The target was a DUF1203 domain-containing protein from Aspergillaceae.

Target sequence: MLKFTPLPTPLPPTPESNPTTHIKQVTHANSFPCRNCLQDGLPGEEMLLLTYNPFPSPSSSSSTSPYTVPSPIYIHRTPCAKYQCNGSVPEQQRKRLVAVRAYDAEQMMVGFAVVKGEELARKARELFGDEGVRFLFVHYAGPGCFAVRIDRGEEEEEEEEEEEEEE

Starting minibinder: GLGNFSPRQRRLYQAGQQNFQDLMEELAEAFEEGDRQEAAETLAMIIEFLAIMRMFAAQYGNAEAEQEAEEMIQEFQRMLAEVRS

Structure prediction before any mutation:
Amino acid sequence: MLKFTPLPTPLPPTPESNPTTHIKQVTHANSFPCRNCLQDGLPGEEMLLLTYNPFPSPSSSSSTSPYTVPSPIYIHRTPCAKYQCNGSVPEQQRKRLVAVRAYDAEQMMVGFAVVKGEELARKARELFGDEGVRFLFVHYAGPGCFAVRIDRGEEEEEEEEEEEEEE
Amino acid sequence: GLGNFSPRQRRLYQAGQQNFQDLMEELAEAFEEGDRQEAAETLAMIIEFLAIMRMFAAQYGNAEAEQEAEEMIQEFQRMLAEVRS
């Protein structure tokens, strides 16, 4: 089972404490994908546009991997419900063209694909067939912005972690 | 090209080739059907794929694969421009 992980709690701070955060008015449907609830902002709503580093070790230097760089992302300005993973691909990704980048334990990119979002789950499972793949990042094709993290589910994570319990 | 990927790097590079071939097949189908919108969309996906391939090759120091990806991007960009004109 694939585990789609939205932004962690607490969400990044407001514009007052982060000068690179911008407030954007939603002008068109399907153009402002929120990374907390994984829903698109609706016209009339406000979004925060901010720089976010999705890698687990934000302090890791580019000397370990040049591909551990921050990405611009949107989140709702008004608090929204954090996405609850149900094993399905979020509609936000399913309806878009996406790039999937696979990373190993050293956060090096070890695989990638560009697919239509309705093929995302199949491609993600294929990439996870390589035991060296620790996690995936989905990016929206074109702008290249980070969308969501994917991990193996608990059964797959349990298989991968069998070493942990006996180690 | 004459790039020197390690055996592991070569396997990873070759795994990406299937995605590229799938995109090329989709492009051929769009052309056969005369579907210009689908052809343009598929070309954009191919260009994105090659941009990531270029980054992958650079990450592993394979200048030959990097240059090949760069040349292919230019070719597909010209094709995309023709489809849109």

All structures and changes in binding reported here were predicted, and none was measured.

The first variant had isoleucine in place of Ala58, a residue on binder helix 2 that grazed target Tyr67. Given this substitution, the binder was predicted to bind worse, and alanine stayed. Ile58 made no lasting contact, binder Phe56 lost target Val110, and binder Gln59 gained a hydrogen bond to Tyr67. Isoleucine's β-branched side chain may have suited this stretch of helix poorly.

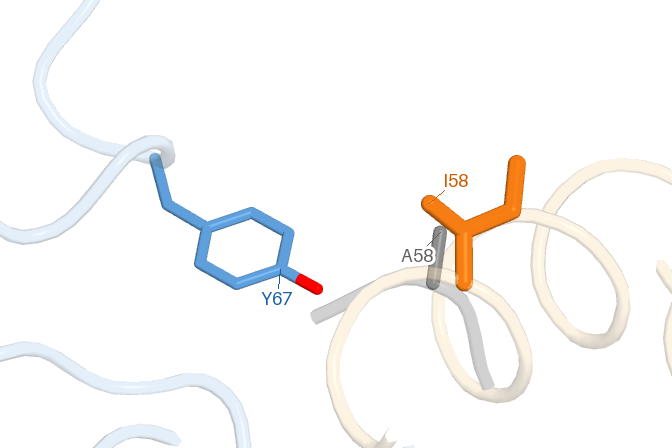
Isoleucine (orange) in place of binder Ala58 (gray), with target Tyr67 in blue. Here and below, any dashes link polar atoms that lie close in one sampled model; only those that persist from model to model count as bonds in the text.

On binder helix 1, valine went in place of Leu12, which rested against target Val110. The variant looked like an improvement in predicted binding and became the parent sequence. Val12 touched both Val110 and Phe112 of the target. Binder Arg8 and Tyr60 picked up target Val110 and Met108, respectively, while binder Phe56 lost Val110. The shorter side chain probably fitted more easily against this target strand.

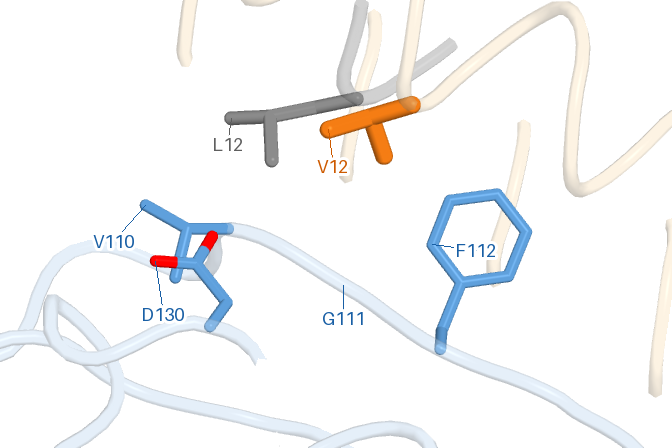
Valine in place of binder Leu12, with target Val110, Gly111, Phe112 and Asp130.

Arginine was put in place of Ala51, a helix 2 residue with no consistent target contact. The predicted effect on binding was favorable, and Arg51 was carried forward. It formed a hydrogen bond to the backbone of target Gly142, and binder Glu48 gained a salt bridge with target Arg101. Arginine's length apparently let it reach a loop that alanine could not.

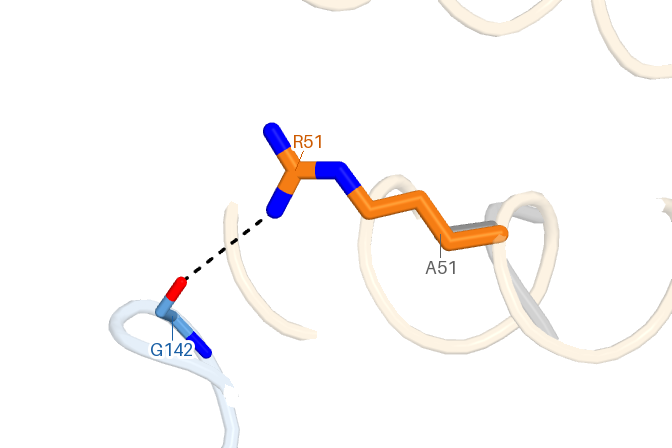
Arginine in place of binder Ala51, with target Gly142.

The next variant had histidine in place of binder Ala58, which still brushed target Tyr67. Relative to the parent sequence, this was predicted to be neutral for binding, and it was not kept. Like isoleucine, histidine held no steady contact, so losing the light touch on Tyr67 was unlikely to explain the isoleucine result.

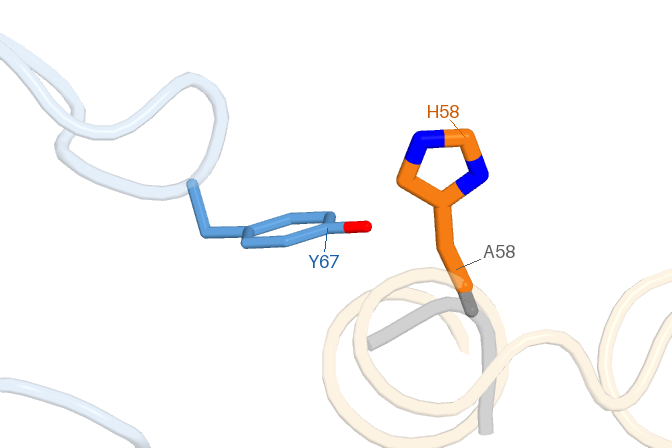
Histidine in place of binder Ala58, with target Tyr67.

Glutamine went in place of Met55, which lay on binder helix 2 against target Arg101 and Met109. With glutamine, the binder was expected to bind less well, so methionine remained. Gln55 touched target Tyr67 and hydrogen-bonded to Arg101 but lost Met109, while binder Ile52 gained contact with Arg101. The polar amide probably could not make up for the hydrophobic packing against Met109.

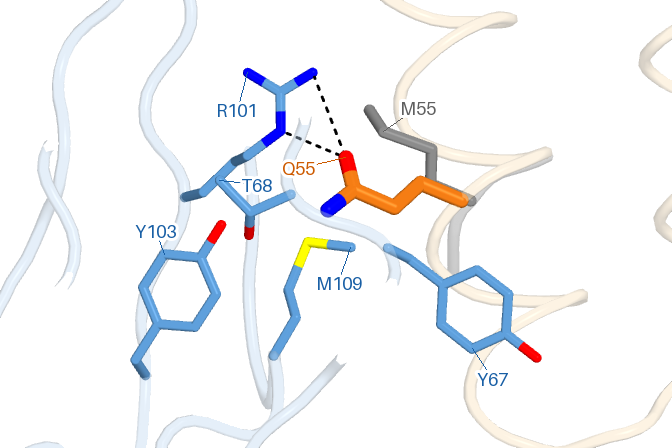
Glutamine in place of binder Met55, with target residues including Tyr67, Arg101 and Met109.

One helical turn away, leucine was tried in place of binder Ile52, which sat against target Met109 and Phe112. In the prediction this looked like a wash, and the parent sequence stood. Leu52 kept Phe112 and exchanged Met109 for target Arg101, and binder Phe56 regained target Val110. The binder's Glu48 salt bridge and Arg51 hydrogen bond disappeared, so gains and losses may have cancelled.

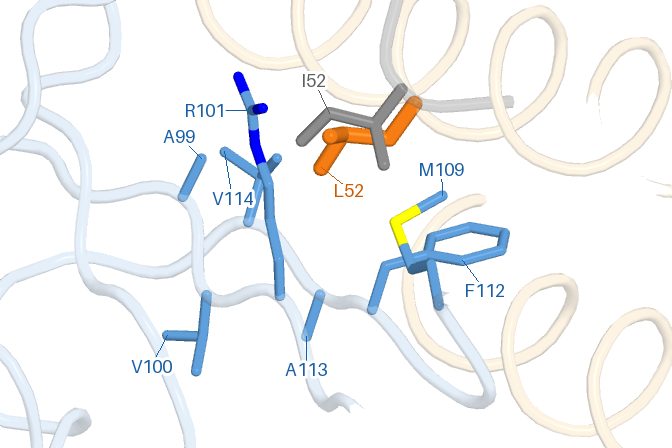
Leucine in place of binder Ile52, with target residues including Arg101, Met109 and Phe112.

Threonine was put in place of Arg8, which in the parent sequence formed a salt bridge from binder helix 1 to target Asp130. The computed effect on binding was unfavorable, and arginine was retained. Thr8 had no stable contact with the target. Being short and uncharged, it presumably could not replace the pairing with that acidic loop residue.

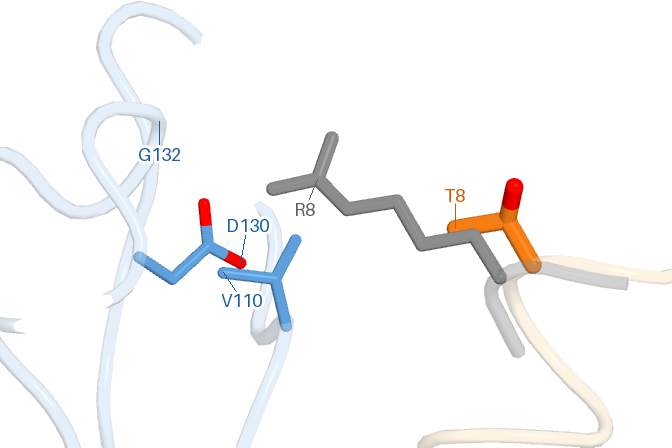
Threonine in place of binder Arg8, with target Val110, Asp130 and Gly132.

Further along helix 1, histidine went in place of Asn19, which touched target Ala113 and hydrogen-bonded to the backbone of target Val114. Against the parent sequence, this was predicted to be strongly detrimental to binding, and it was dropped. His19 kept both interactions, but contacts shifted elsewhere. Binder Val12 lost target Phe112, and binder Glu48 lost target Ala99 and Arg101. Binder Arg8 gained a salt bridge with target Asp104, and binder Phe49 reached Ala113. The local contacts did not explain so large a decline, though fitting the bulkier ring against the strand may have displaced the binder.

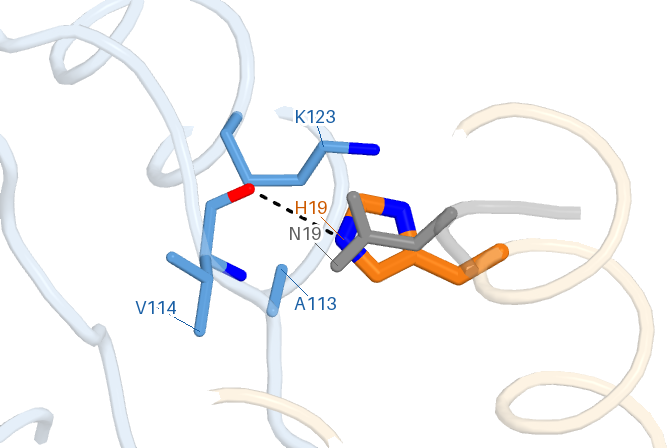
Histidine in place of binder Asn19, with target Ala113, Val114 and Lys123.

On binder helix 3, alanine was tried in place of Glu70, which had no regular contact with the target. Given alanine, the binder was predicted to bind about as before, and the parent sequence was unchanged. Ala70 made no contact either, as expected for a position outside the interface.

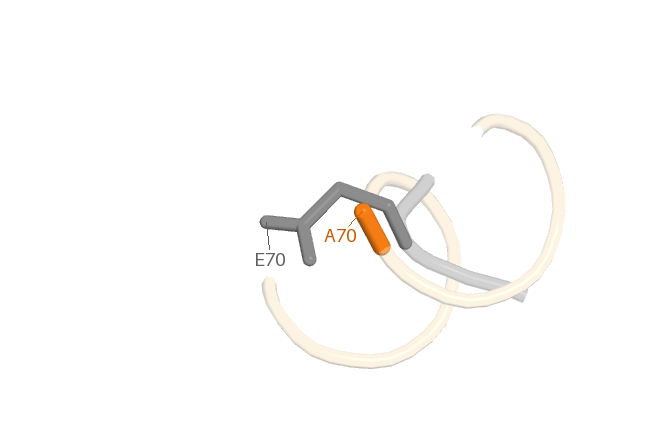
Alanine in place of binder Glu70, with no target residue near enough to draw.

Leucine was then put back in place of binder Val12, which lay against target Val110 and Phe112. This looked like a large step backward in predicted binding, and valine stayed. Leu12 only skimmed Val110 and lost Phe112. Binder Glu48 also lost target Ala99, and binder Arg51 lost its hydrogen bond to target Gly142. As in the earlier comparison, leucine seemed too bulky for this site.

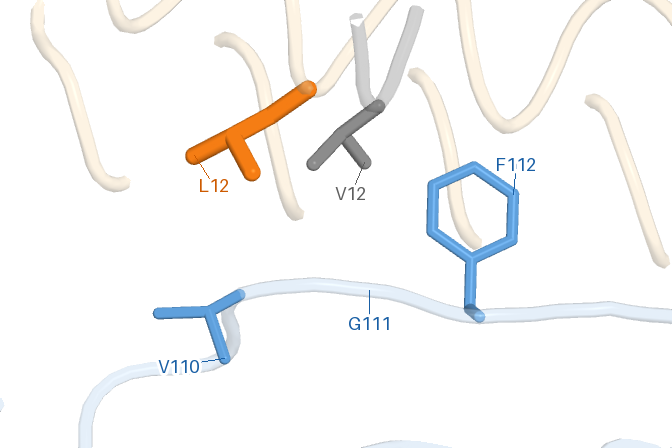
Leucine in place of binder Val12, with target Val110, Gly111 and Phe112.

Glycine went in place of Met53, a helix 2 residue that leaned on target Phe112. The modelled effect on binding was unfavorable, and the substitution was discarded. Gly53 hardly reached Phe112, binder Val12 lost the same ring, and binder Glu48 lost target Ala99 and Arg101. Removing the side chain probably left the ring less covered, and glycine may also have loosened the helix.

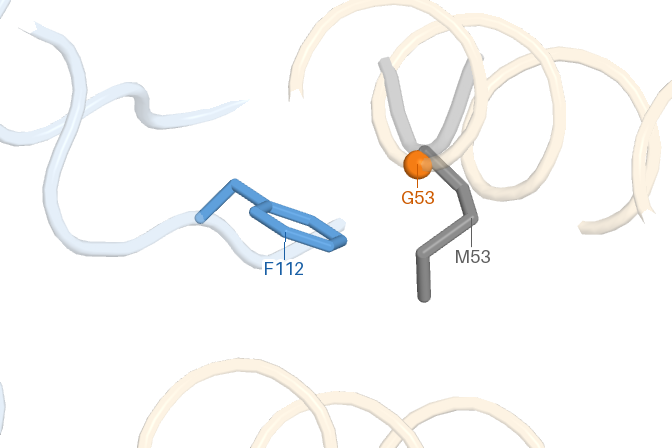
Glycine in place of binder Met53, with target Phe112.

Phenylalanine was tried in place of Met45, which extended from helix 2 across target Leu97, Val114, Val115 and Lys116. Relative to the parent sequence, it was computed to be neutral for binding and was not adopted. Phe45 kept Leu97 and Val114 but traded the others for target Val98, Ala99 and Ala141. Among other shifts, binder Leu23 gained Val114, binder Val12 lost target Val110, and binder Glu38 lost its salt bridge to Lys116. This largely hydrophobic patch seemed broad enough to accept a different packing arrangement without net gain.

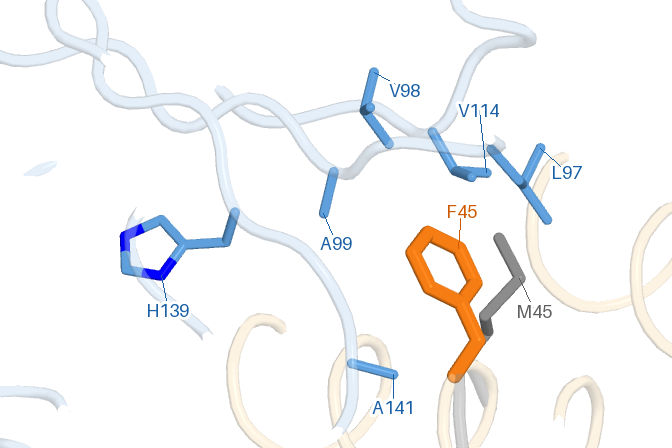
Phenylalanine in place of binder Met45, with the old binder overlaid on the new pose and target residues including Leu97, Val98, Ala99, Val114 and Ala141.

Another variant had leucine in place of binder Met55, the neighbor of target Arg101 and Met109. With leucine, the binder was expected to bind about equally well, and methionine was kept. Leu55 gave up Arg101, touched target Tyr67 and, unlike glutamine, held on to Met109. Together, the two variants suggested that nonpolar contact with Met109 mattered more here than contact with Arg101.

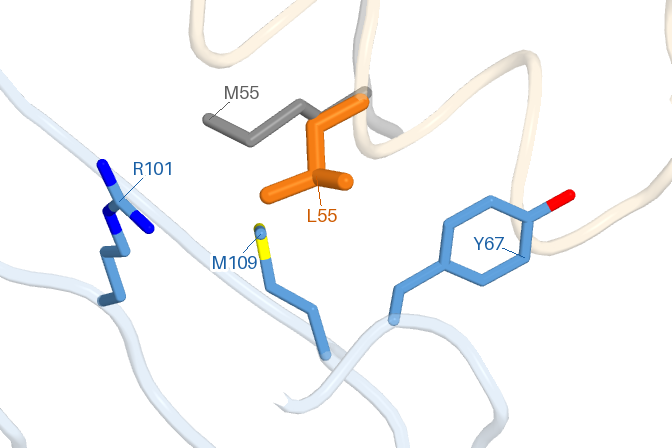
Leucine in place of binder Met55, with target Tyr67, Arg101 and Met109.

Alanine went in place of binder Val12, which contacted target Val110 and Phe112. Predicted binding looked much the same, and the parent sequence kept valine. Ala12 made only glancing contact with Val110, and binder Glu48 lost target Ala99. Alanine and leucine both lacked the Phe112 contact, yet only leucine was penalized, so avoiding bulk probably counted for more than filling the site.

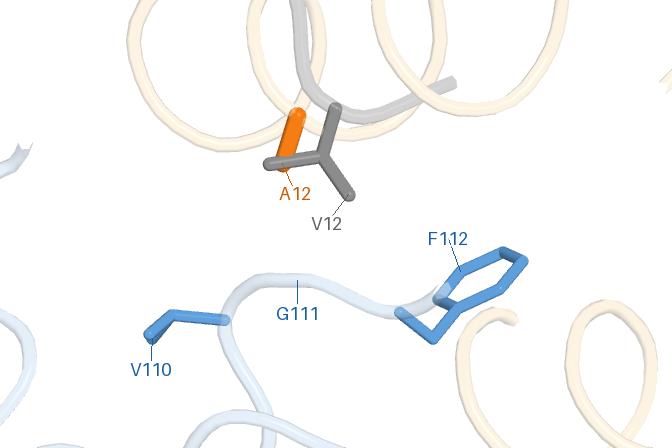
Alanine in place of binder Val12, with target Val110, Gly111 and Phe112.

Glycine was put in place of Glu26, a helix 1 residue that just reached target Lys116. The predicted effect on binding was essentially null, and the substitution was not carried forward. Gly26 had no persistent target contact, and binder Glu48 again lost target Ala99. The marginal contact with Lys116 appeared to contribute little, despite the opposite charges.

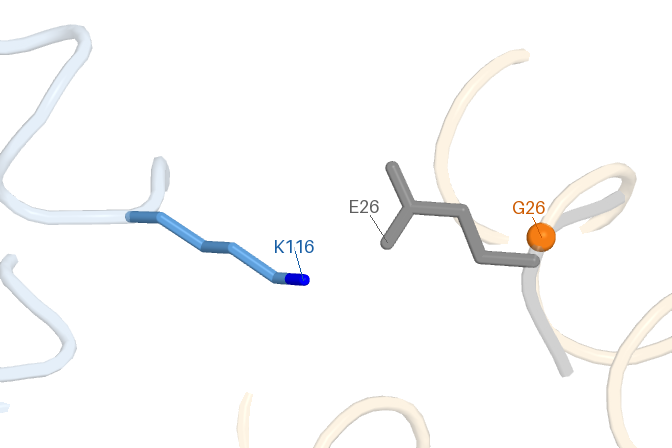
Glycine in place of binder Glu26, with target Lys116.

Leucine was tried in place of Phe49, which pressed from binder helix 2 onto target Phe112 and Val114. Relative to the parent sequence, it was predicted to benefit binding, and it was kept. Leu49 touched the same residues, and the only other change was that binder Asn19 lost target Ala113. The contacts did not explain the gain, although a smaller aliphatic side chain may have fitted better beside the target's ring.

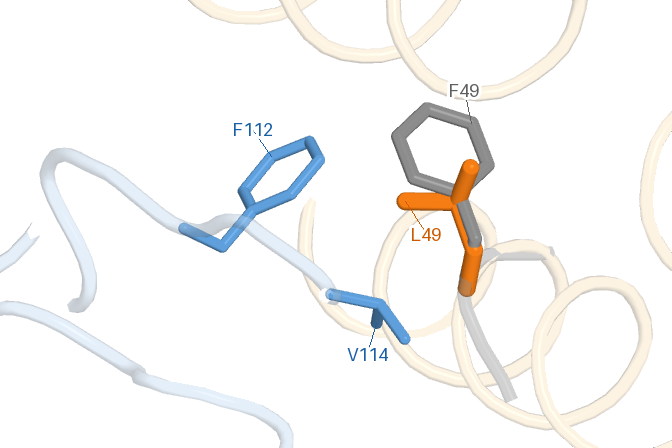
Leucine in place of binder Phe49, with target Phe112 and Val114.

The best design overall combined valine in place of Leu12, arginine in place of Ala51 and leucine in place of Phe49. It was predicted to bind far better than the starting minibinder, and its interface was modelled with confidence.

Final sequence: GLGNFSPRQRRVYQAGQQNFQDLMEELAEAFEEGDRQEAAETLAMIIELLRIMRMFAAQYGNAEAEQEAEEMIQEFQRMLAEVRS

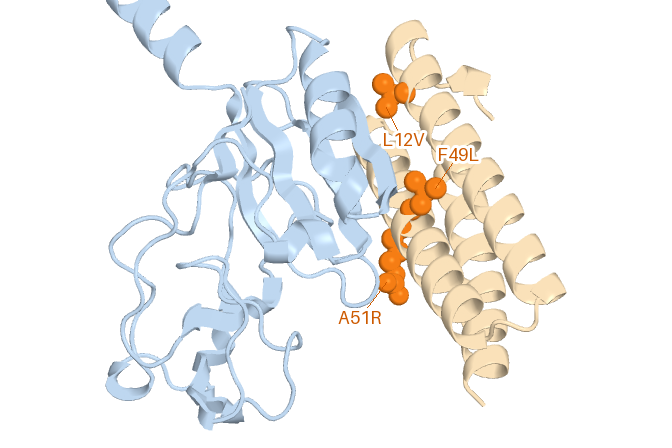
The final complex, with the target in pale blue, the binder in pale orange and the side chains that differ from the start as orange spheres.

Overall, the predictions favored a hydrophobic face on binder helix 2, with Met45, Leu49, Ile52, Met53, Met55 and Phe56 covering target Leu97, Met109, Phe112 and Val114. Leucine was preferred to phenylalanine at binder position 49, whereas position 45 tolerated phenylalanine and positions 52 and 55 tolerated leucine. On helix 1, position 12 called for a small nonpolar side chain, either valine or alanine.

Around that core, the predictions favored arginine at binder position 8, paired with target Asp130, and asparagine at 19, bonded to the backbone of target Val114. Arginine was also favored at 51, although its bond to target Gly142 was not among the final model's steady contacts. Binder Glu48 paired with target Arg101, and binder Gln59 and Tyr60 hydrogen-bonded to the backbone of target Met109, but these positions, like 56, were never varied. The choices to avoid in the binder were leucine at 12 and histidine at 19 above all, followed by threonine at 8, glycine at 53, glutamine at 55 and isoleucine at 58.